The binder covered a surface of the Enterococcus heme-binding protein where helices, a strand and several loops meet, presenting aromatic and aliphatic side chains among charged ones.

Target sequence: MLLQKDNVELEKLLQLEQELQFETFDSEIAFKIAEEIKNSVSAQNLSSVGIQIYFENKVVLHYLMVGRKESPWLARKTKTVMDSGHSSLYTFYMKAVNPTFVEWEKTDEYAICGGGFPIFQNNQLKGAICVSGLDHLADHELIIAALTKLLQKG

Starting minibinder, 64 residues: VISELDQFYSIRTEDMVIEIEIDDDENDPHVKVDIKKYGSSRQTVLIFDEDGNLIEEKVQPIVA

Folding the sequences together gives this model.
Amino acid sequence: MLLQKDNVELEKLLQLEQELQFETFDSEIAFKIAEEIKNSVSAQNLSSVGIQIYFENKVVLHYLMVGRKESPWLARKTKTVMDSGHSSLYTFYMKAVNPTFVEWEKTDEYAICGGGFPIFQNNQLKGAICVSGLDHLADHELIIAALTKLLQKG
Amino acid sequence: VISELDQFYSIRTEDMVIEIEIDDDENDPHVKVDIKKYGSSRQTVLIFDEDGNLIEEKVQPIVA
């Protein structure tokens, strides 16, 4: 059974997935999201991150901030979002009761941790926005902050 | 011969994943070893200098 505090976090994550949907999405919007994340990292004097945005079966943006090396985490987070239909932080909490996520954790294909968030249009999964390099909760929050600002809670 | 020092390696056992990152892009080259037991919310991190000396050991949230 999930702990009560984890149920609260899961409900918050599901609410964010409903609230932070896109009317339209394209590479121009992807670039604005990445720019906001990069600027937020710099403004907070955080360590550099990698950013990957996947939309309609393509990576439309792959950006490594200065000093950030290529790693498999962006691809793993992308696949986790696309195959689960949820944020990768959702899978982190849900592994307590979902054996699929326990099995995914044991492979090189998935990332059962924060830092991936779905692109939804009209409740249809179209892609993923991923950040890698910090505490996995901070990676997640960078995405949420950028989308909240861009969509103005939209 | 290894020609690139920023390689990333994963070693998976029945109980854990051990991930090794070689960082050569800074003025402080080092090897970072992350050890994560499946199901855990935290990981052990070991950092070795370029001579193989352990210079840091910590337990932290997952960095991915």
């Amino acid at each position: 059974m999930l702990l009560q505090k984890d149920n609260v976090e899961l409900e918050k994550l599901l609410q964010l997935e409903q609230e932070l949907q896109f009317e339209t999405f394209d590479s121009e919007i992807a670039f604005k999201i990445a720019e906001e994340i990069k600027n937020s990292v710099s403004a907070q004097n955080l360590s550099s991150v990698g950013i990957q945005i996947y939309f309609e079966n393509k990576v439309v943006l792959h950006y490594l901030m200065v000093g950030r090396k290529e790693s498999p985490w962006l691809a793993r987070k992308t696949k986790t979002v696309m195959d689960s239909g949820h944020s990768s932080l959702y899978t982190f909490y849900m592994k307590a009761v979902n054996p699929t996520f326990v099995e995914w954790e044991k492979t090189d294909e998935y990332a059962i941790c924060g830092g991936g968030f779905p692109i939804f249009q009209n409740n249809q999964l179209k892609g993923a926005i991923c950040v890698s390099g910090l505490d996995h909760l901070a990676d997640h929050e960078l995405i949420i902050a950028a989308l909240t600002k861009l969509l103005q809670k939209g | 011969v290894i020609s690139e020092l920023d390689q990333f390696y994963s070693i998976r056992t029945e109980d854990m994943v051990i991930e090794i990152e070689i960082d050569d892009d800074e003025n402080d080259p080092h090897v970072k070893v992350d050890i994560k037991k499946y199901g855990s919310s935290r990981q052990t991190v070991l950092i070795f200098d370029e001579d193989g000396n352990l210079i840091e050991e910590k337990v932290q949230p997952i960095v991915a």

All structures and binding outcomes here were computed predictions, and none was measured experimentally. Each mutant was made from, and compared with, the best design so far, termed the reference.

Q7Y/S41Q altered two binder loop residues: Gln7, which had no persistent target contact, and Ser41, which rested against target Phe92. The predicted result was an improvement, and the mutant became the reference. Tyr7 lay against target Lys69 and Glu70 and hydrogen-bonded to the Glu70 backbone, while Gln41 kept Phe92 and added a hydrogen bond to target Asp6. Longer side chains probably reached additional partners, although neither mutation was tested alone.

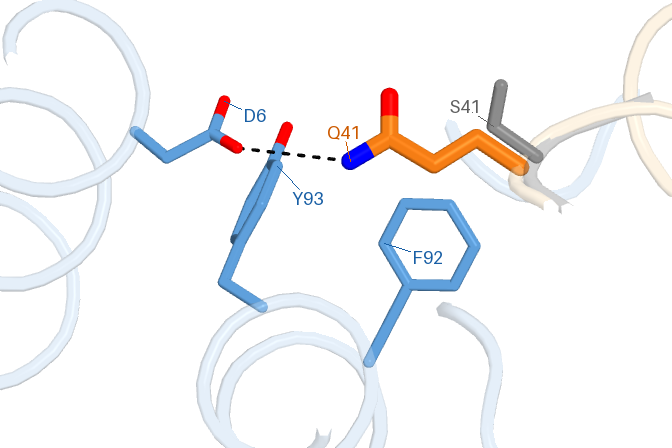
S41Q near target Asp6, Phe92 and Tyr93, with the old side chain gray, the new one orange and target residues blue. The close-ups each come from a single predicted structure, whose polar contacts are dashed; the discussion ignores those that don't recur across predictions.

R12S/D23E/Y38S/I62Y affected several binder regions. Arg12, in the first strand, hydrogen-bonded to the backbone of target residues 105–107 and formed a salt bridge with Asp108. Asp23 grazed target Lys69, Tyr38 lay against target Glu105 and Lys106, and Ile62 met target Cys113 and His136. Placed in the reference, these mutations shifted predicted binding very unfavorably. No reliable pose emerged, so the loss of the arginine and tyrosine contacts was only one possible cause.

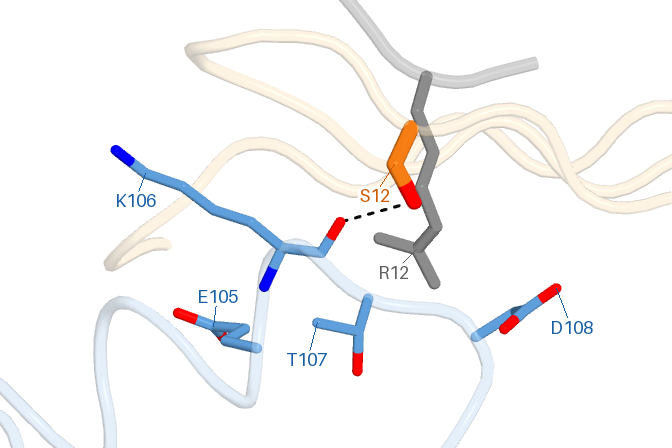
R12S beside target Glu105, Lys106, Thr107 and Asp108.

F8L/E19Y/D23Y/V63L replaced binder strand residues Phe8 (against target Pro72 and Trp73), Glu19 (against target Trp73 and salt-bridged to Arg76) and Asp23 (near target Lys69), plus loop residue Val63 (against target Leu134). In this binder, the set sharply reduced predicted binding. The mutant could not be placed with confidence, and no single mutation could be blamed.

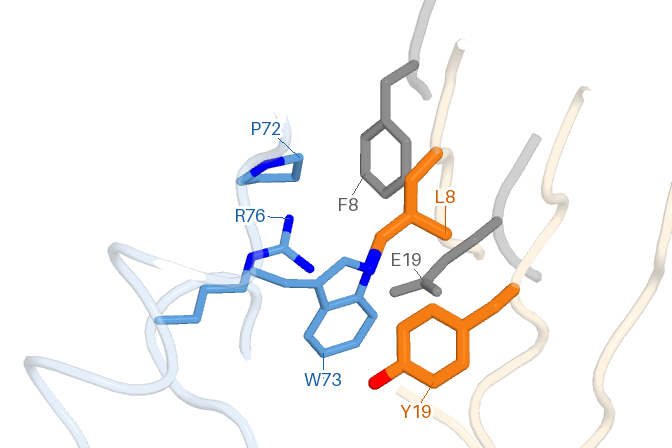
F8L and E19Y with target Pro72, Trp73 and Arg76.

K36R exchanged a lysine in the binder's third strand that only brushed target Trp73. Following K36R, the complex was predicted to be much more stable, and the mutation was carried forward. Arg36 itself only skimmed target Trp73 and Glu105, but binder Ser10 gained a hydrogen bond to target Arg76, and binder Ile62 reached target Phe92. The interface may have settled differently, though these contacts did not fully explain so large a gain.

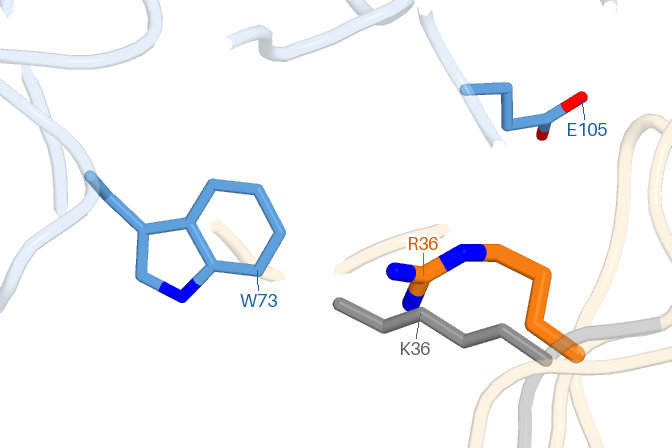
K36R with target Trp73 and Glu105.

F8Y/Q41S added a hydroxyl to binder Phe8, which lay on target Pro72 and Trp73, and shortened binder Gln41, the partner of target Asp6 and Phe92. The prediction was a large setback. Tyr8 hydrogen-bonded to target Arg76 but left Trp73, Ser41 lost Asp6, and binder Ser10 released Arg76. The new polar contact apparently did not compensate for these losses.

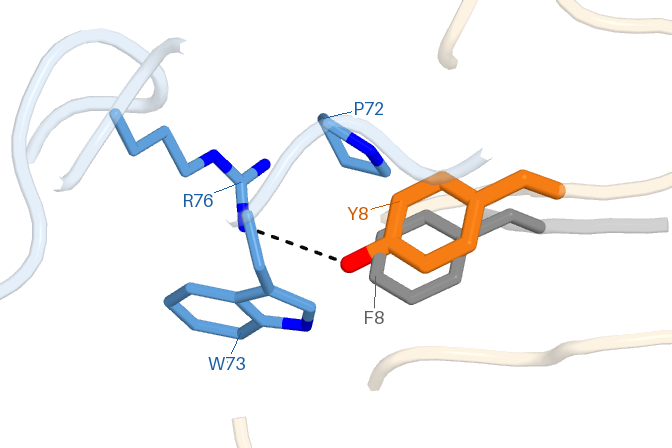
F8Y with target Pro72, Trp73 and Arg76.

Q41M/P61R/I62L/A64R changed binder Gln41 and the C-terminal tail. Pro61 touched target Asp135, Ile62 touched target Phe92, Cys113 and His136, and Ala64 touched target Trp73. Introduced into the reference, the set moved predicted binding in a strongly unfavorable direction. Arg61 gained a salt bridge to Asp135 and Arg64 reached Cys113, but Leu62 lost Phe92 and Cys113, and Met41 could not hydrogen-bond to target Asp6. Binder Tyr7 also lost its packing. Close fit may have mattered more than an added charge pair.

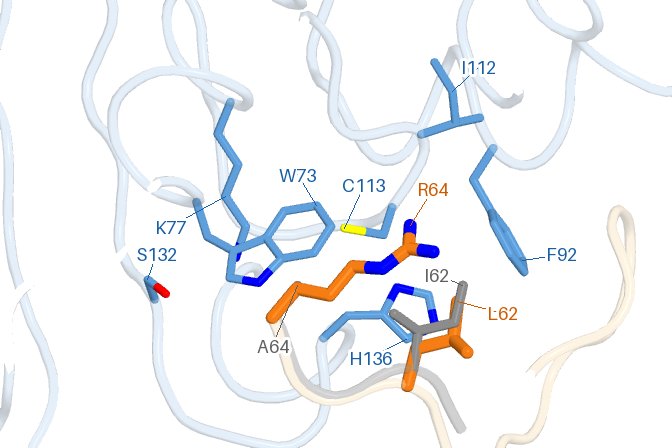
A64R and I62L among target Trp73, Phe92, Cys113 and His136.

G39D/V63Y replaced binder loop residues Gly39, whose backbone hydrogen-bonded to target Glu105, and Val63, which contacted target Leu134. In this design, the pair greatly weakened predicted binding. Tyr63 spanned target Leu134 and Asp135, but Asp39 made no lasting contact, and binder Ser40 and Gln41 lost their hydrogen bonds to target Lys95 and Asp6. Aspartate may have distorted the loop or been repelled by Glu105.

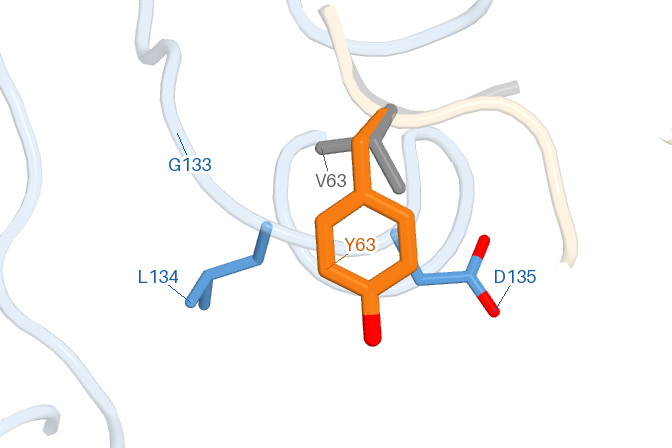
V63Y beside target Gly133, Leu134 and Asp135.

Y7N/F8L/R12Y/E14Y replaced binder Tyr7 and Phe8, which lay along target residues 69–73, Arg12, which held target residues 105–108, and Glu14, which had no regular partner. After these mutations, the modelled complex was far less stable and its arrangement uncertain. Removing two contacting rings and a salt bridge together plausibly left too little anchorage.

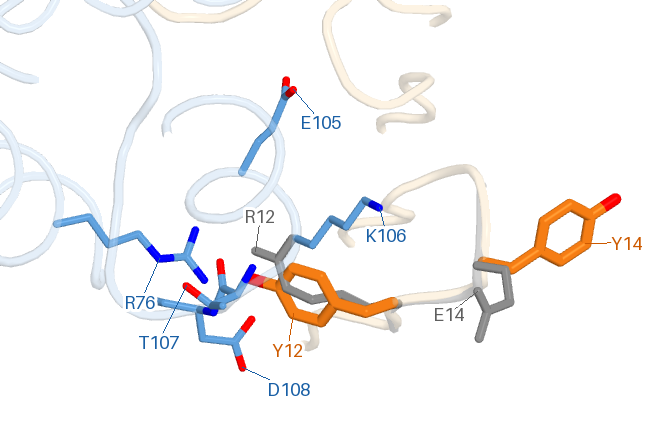
R12Y and E14Y, overlaid on the reference pose, with target Arg76 and Glu105 through Asp108.

I55V trimmed a residue in the binder's fifth strand that made no sustained target contact. In summary, the computed change was neutral, and the reference was retained. Val55 also stayed clear of the target, which probably explained the tolerance.

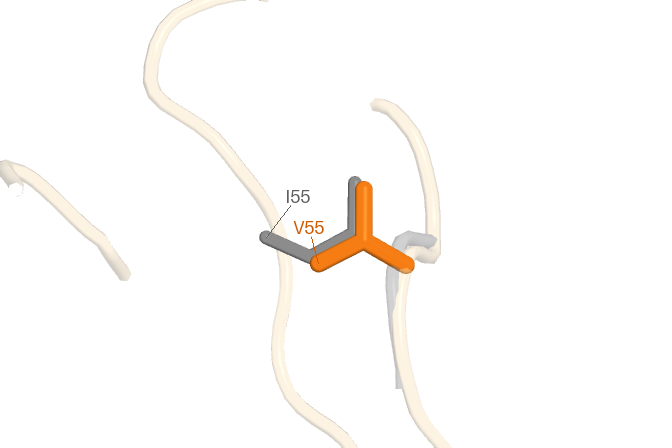
I55V, with no target residue near enough to be drawn.

E19D/A64M shortened binder Glu19, the partner of target Trp73 and Arg76, and enlarged binder Ala64, also against Trp73. Placed in the reference, the pair shifted predicted binding unfavorably. Asp19 lost the salt bridge. Met64 reached target Ala111 and Cys113, while binder Ile62 lost target Phe92. Bulk at the terminus may have disturbed the tail, but the two mutations were not separated.

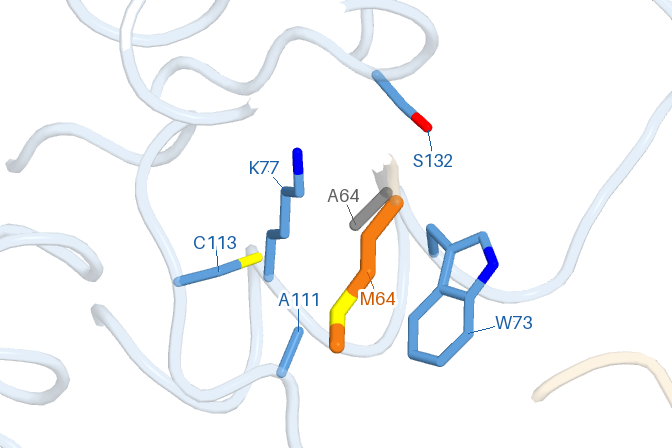
A64M with target Trp73, Lys77, Ala111, Cys113 and Ser132.

Y38R replaced the binder loop tyrosine lying against target Glu105 and Lys106. In this binder, it reduced predicted binding severely and left no dependable pose. The ring probably provided a flat surface for the aliphatic parts of those residues, which a flexible cation beside Lys106 would not.

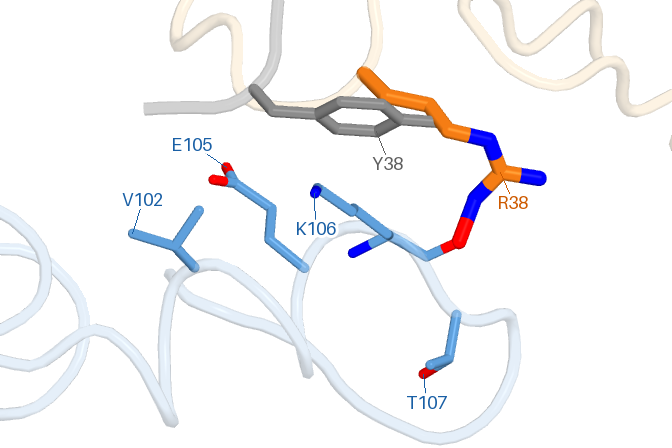
Y38R with target Val102, Glu105, Lys106 and Thr107.

I62S changed the binder residue that contacted target Phe92, Cys113 and His136 and shared a backbone hydrogen bond with His136. Following I62S, the predicted complex was much less stable. The binder shifted, Ser62 merely grazed target Lys5, and binder Pro61, Val63 and Ala64 left their former packing partners. The hydrophobic isoleucine thus appeared to anchor the whole tail.

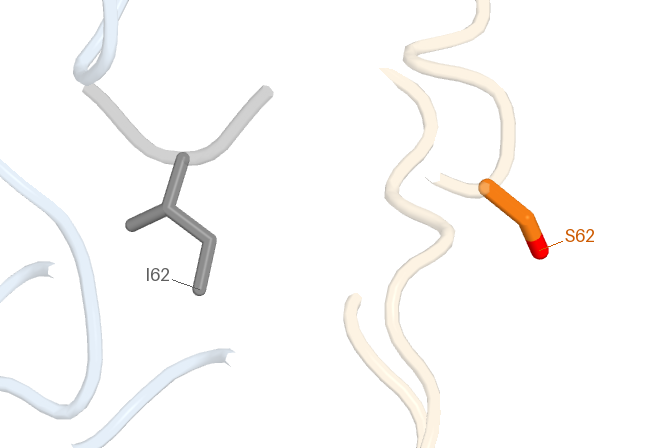
I62S, with the reference binder overlaid on the new pose and no target residue close enough to be drawn.

I2E put a negative charge near the binder's N-terminus, where Ile2 touched target Pro72. The predicted effect was neutral, and the mutation was not kept. Glu2 made only glancing contact with target Asp108, and the lost packing presumably contributed little.

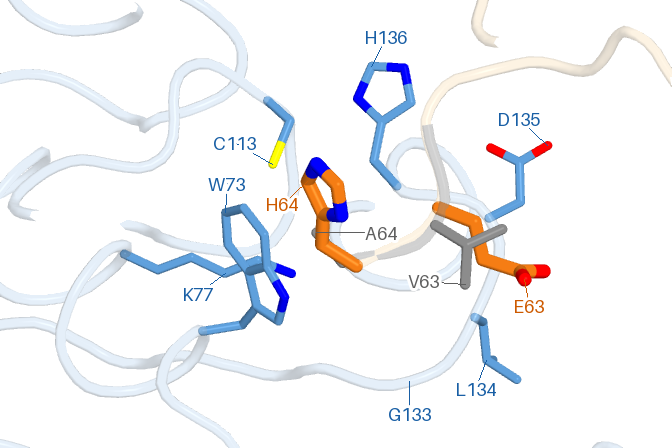
I2E with target Pro72, Arg76 and Asp108, the reference binder overlaid on the new pose.

E19Y/R42L/Q43E/E50K changed three binder residues without steady target contacts, along with Glu19, which touched target Trp73 and paired with Arg76 but sat near the like-charged Asp108. Placed in the reference, the set shifted predicted binding favorably, and all four mutations were carried forward. Tyr19 stayed against Trp73, now joined by binder Arg36, while the salt bridge and binder Ser10's hydrogen bond to Arg76 disappeared. Aromatic packing and relief of repulsion may have outweighed these losses, although E19Y was not isolated.

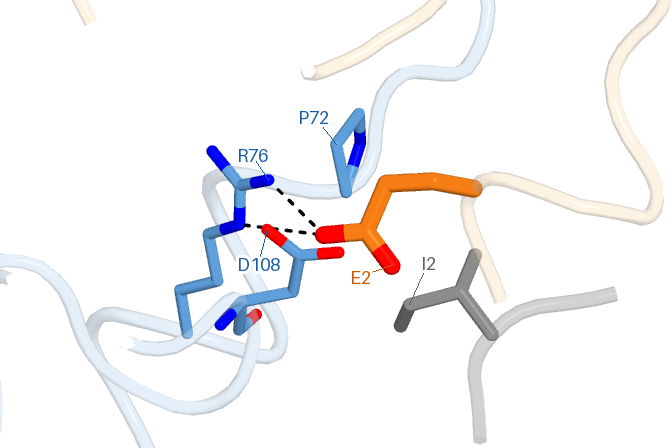
I2E shown against target Pro72, Arg76 and Asp108.



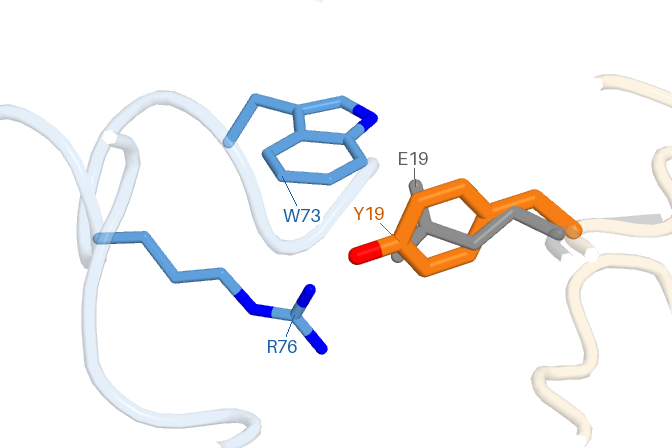
E19Y with target Trp73 and Arg76.

Y7G/Q41S removed the binder ring lying on target Lys69 and Glu70 and shortened the glutamine bonded to target Asp6. In this binder, the pair reduced predicted binding. Gly7 had no persistent contact, and Ser41 kept only target Phe92. The loss suggested again that at least one of these longer side chains contributed.

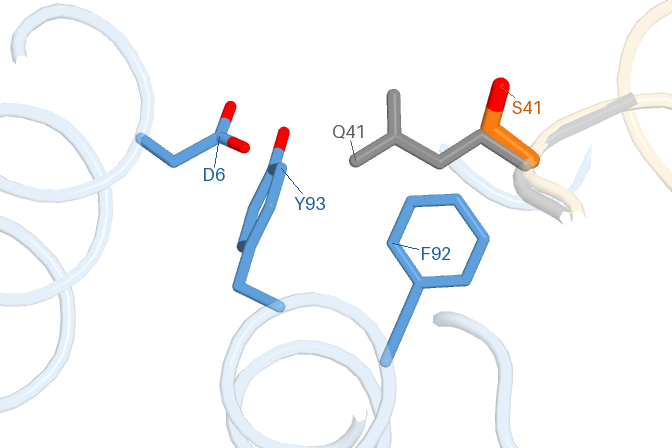
Q41S with target Asp6, Phe92 and Tyr93.

The best design overall carried Q7Y/E19Y/K36R/S41Q/R42L/Q43E/E50K and was predicted to bind far better than the starting minibinder.

Final sequence: VISELDYFYSIRTEDMVIYIEIDDDENDPHVKVDIRKYGSQLETVLIFDKDGNLIEEKVQPIVA

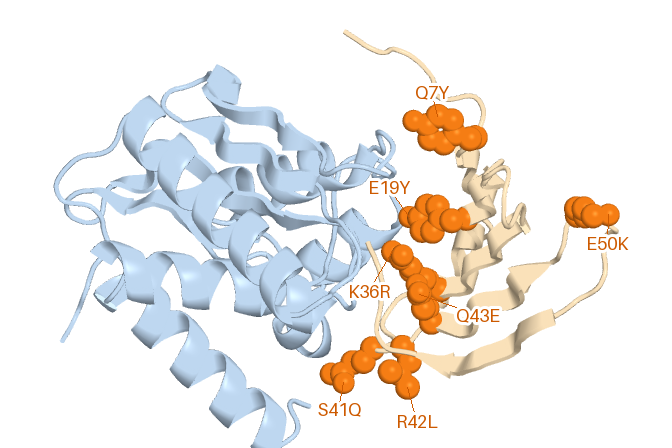
The final complex, with the target pale blue, the binder pale orange and side chains differing from the start as orange spheres.

Single mutations gave the clearest account of what this target wanted. The predictions favored a hydrophobic isoleucine at binder position 62 against target Phe92, Cys113 and His136, tyrosine at 38 against target Glu105 and Lys106, and arginine over lysine at 36 near target Trp73.

Combined mutations gave weaker support for aromatic residues at binder positions 7, 8 and 19 along target residues 69–73, arginine at 12 facing target Asp108, glycine at 39, and glutamine at 41 reaching target Asp6. They also favored a compact tail ending in Val63 and Ala64, whose terminal backbone hydrogen-bonded to target Lys77, Ser132 and Gly133. The predictions argued against a small polar residue at 62, arginine at 38 and, less certainly, bulky or charged residues in the tail.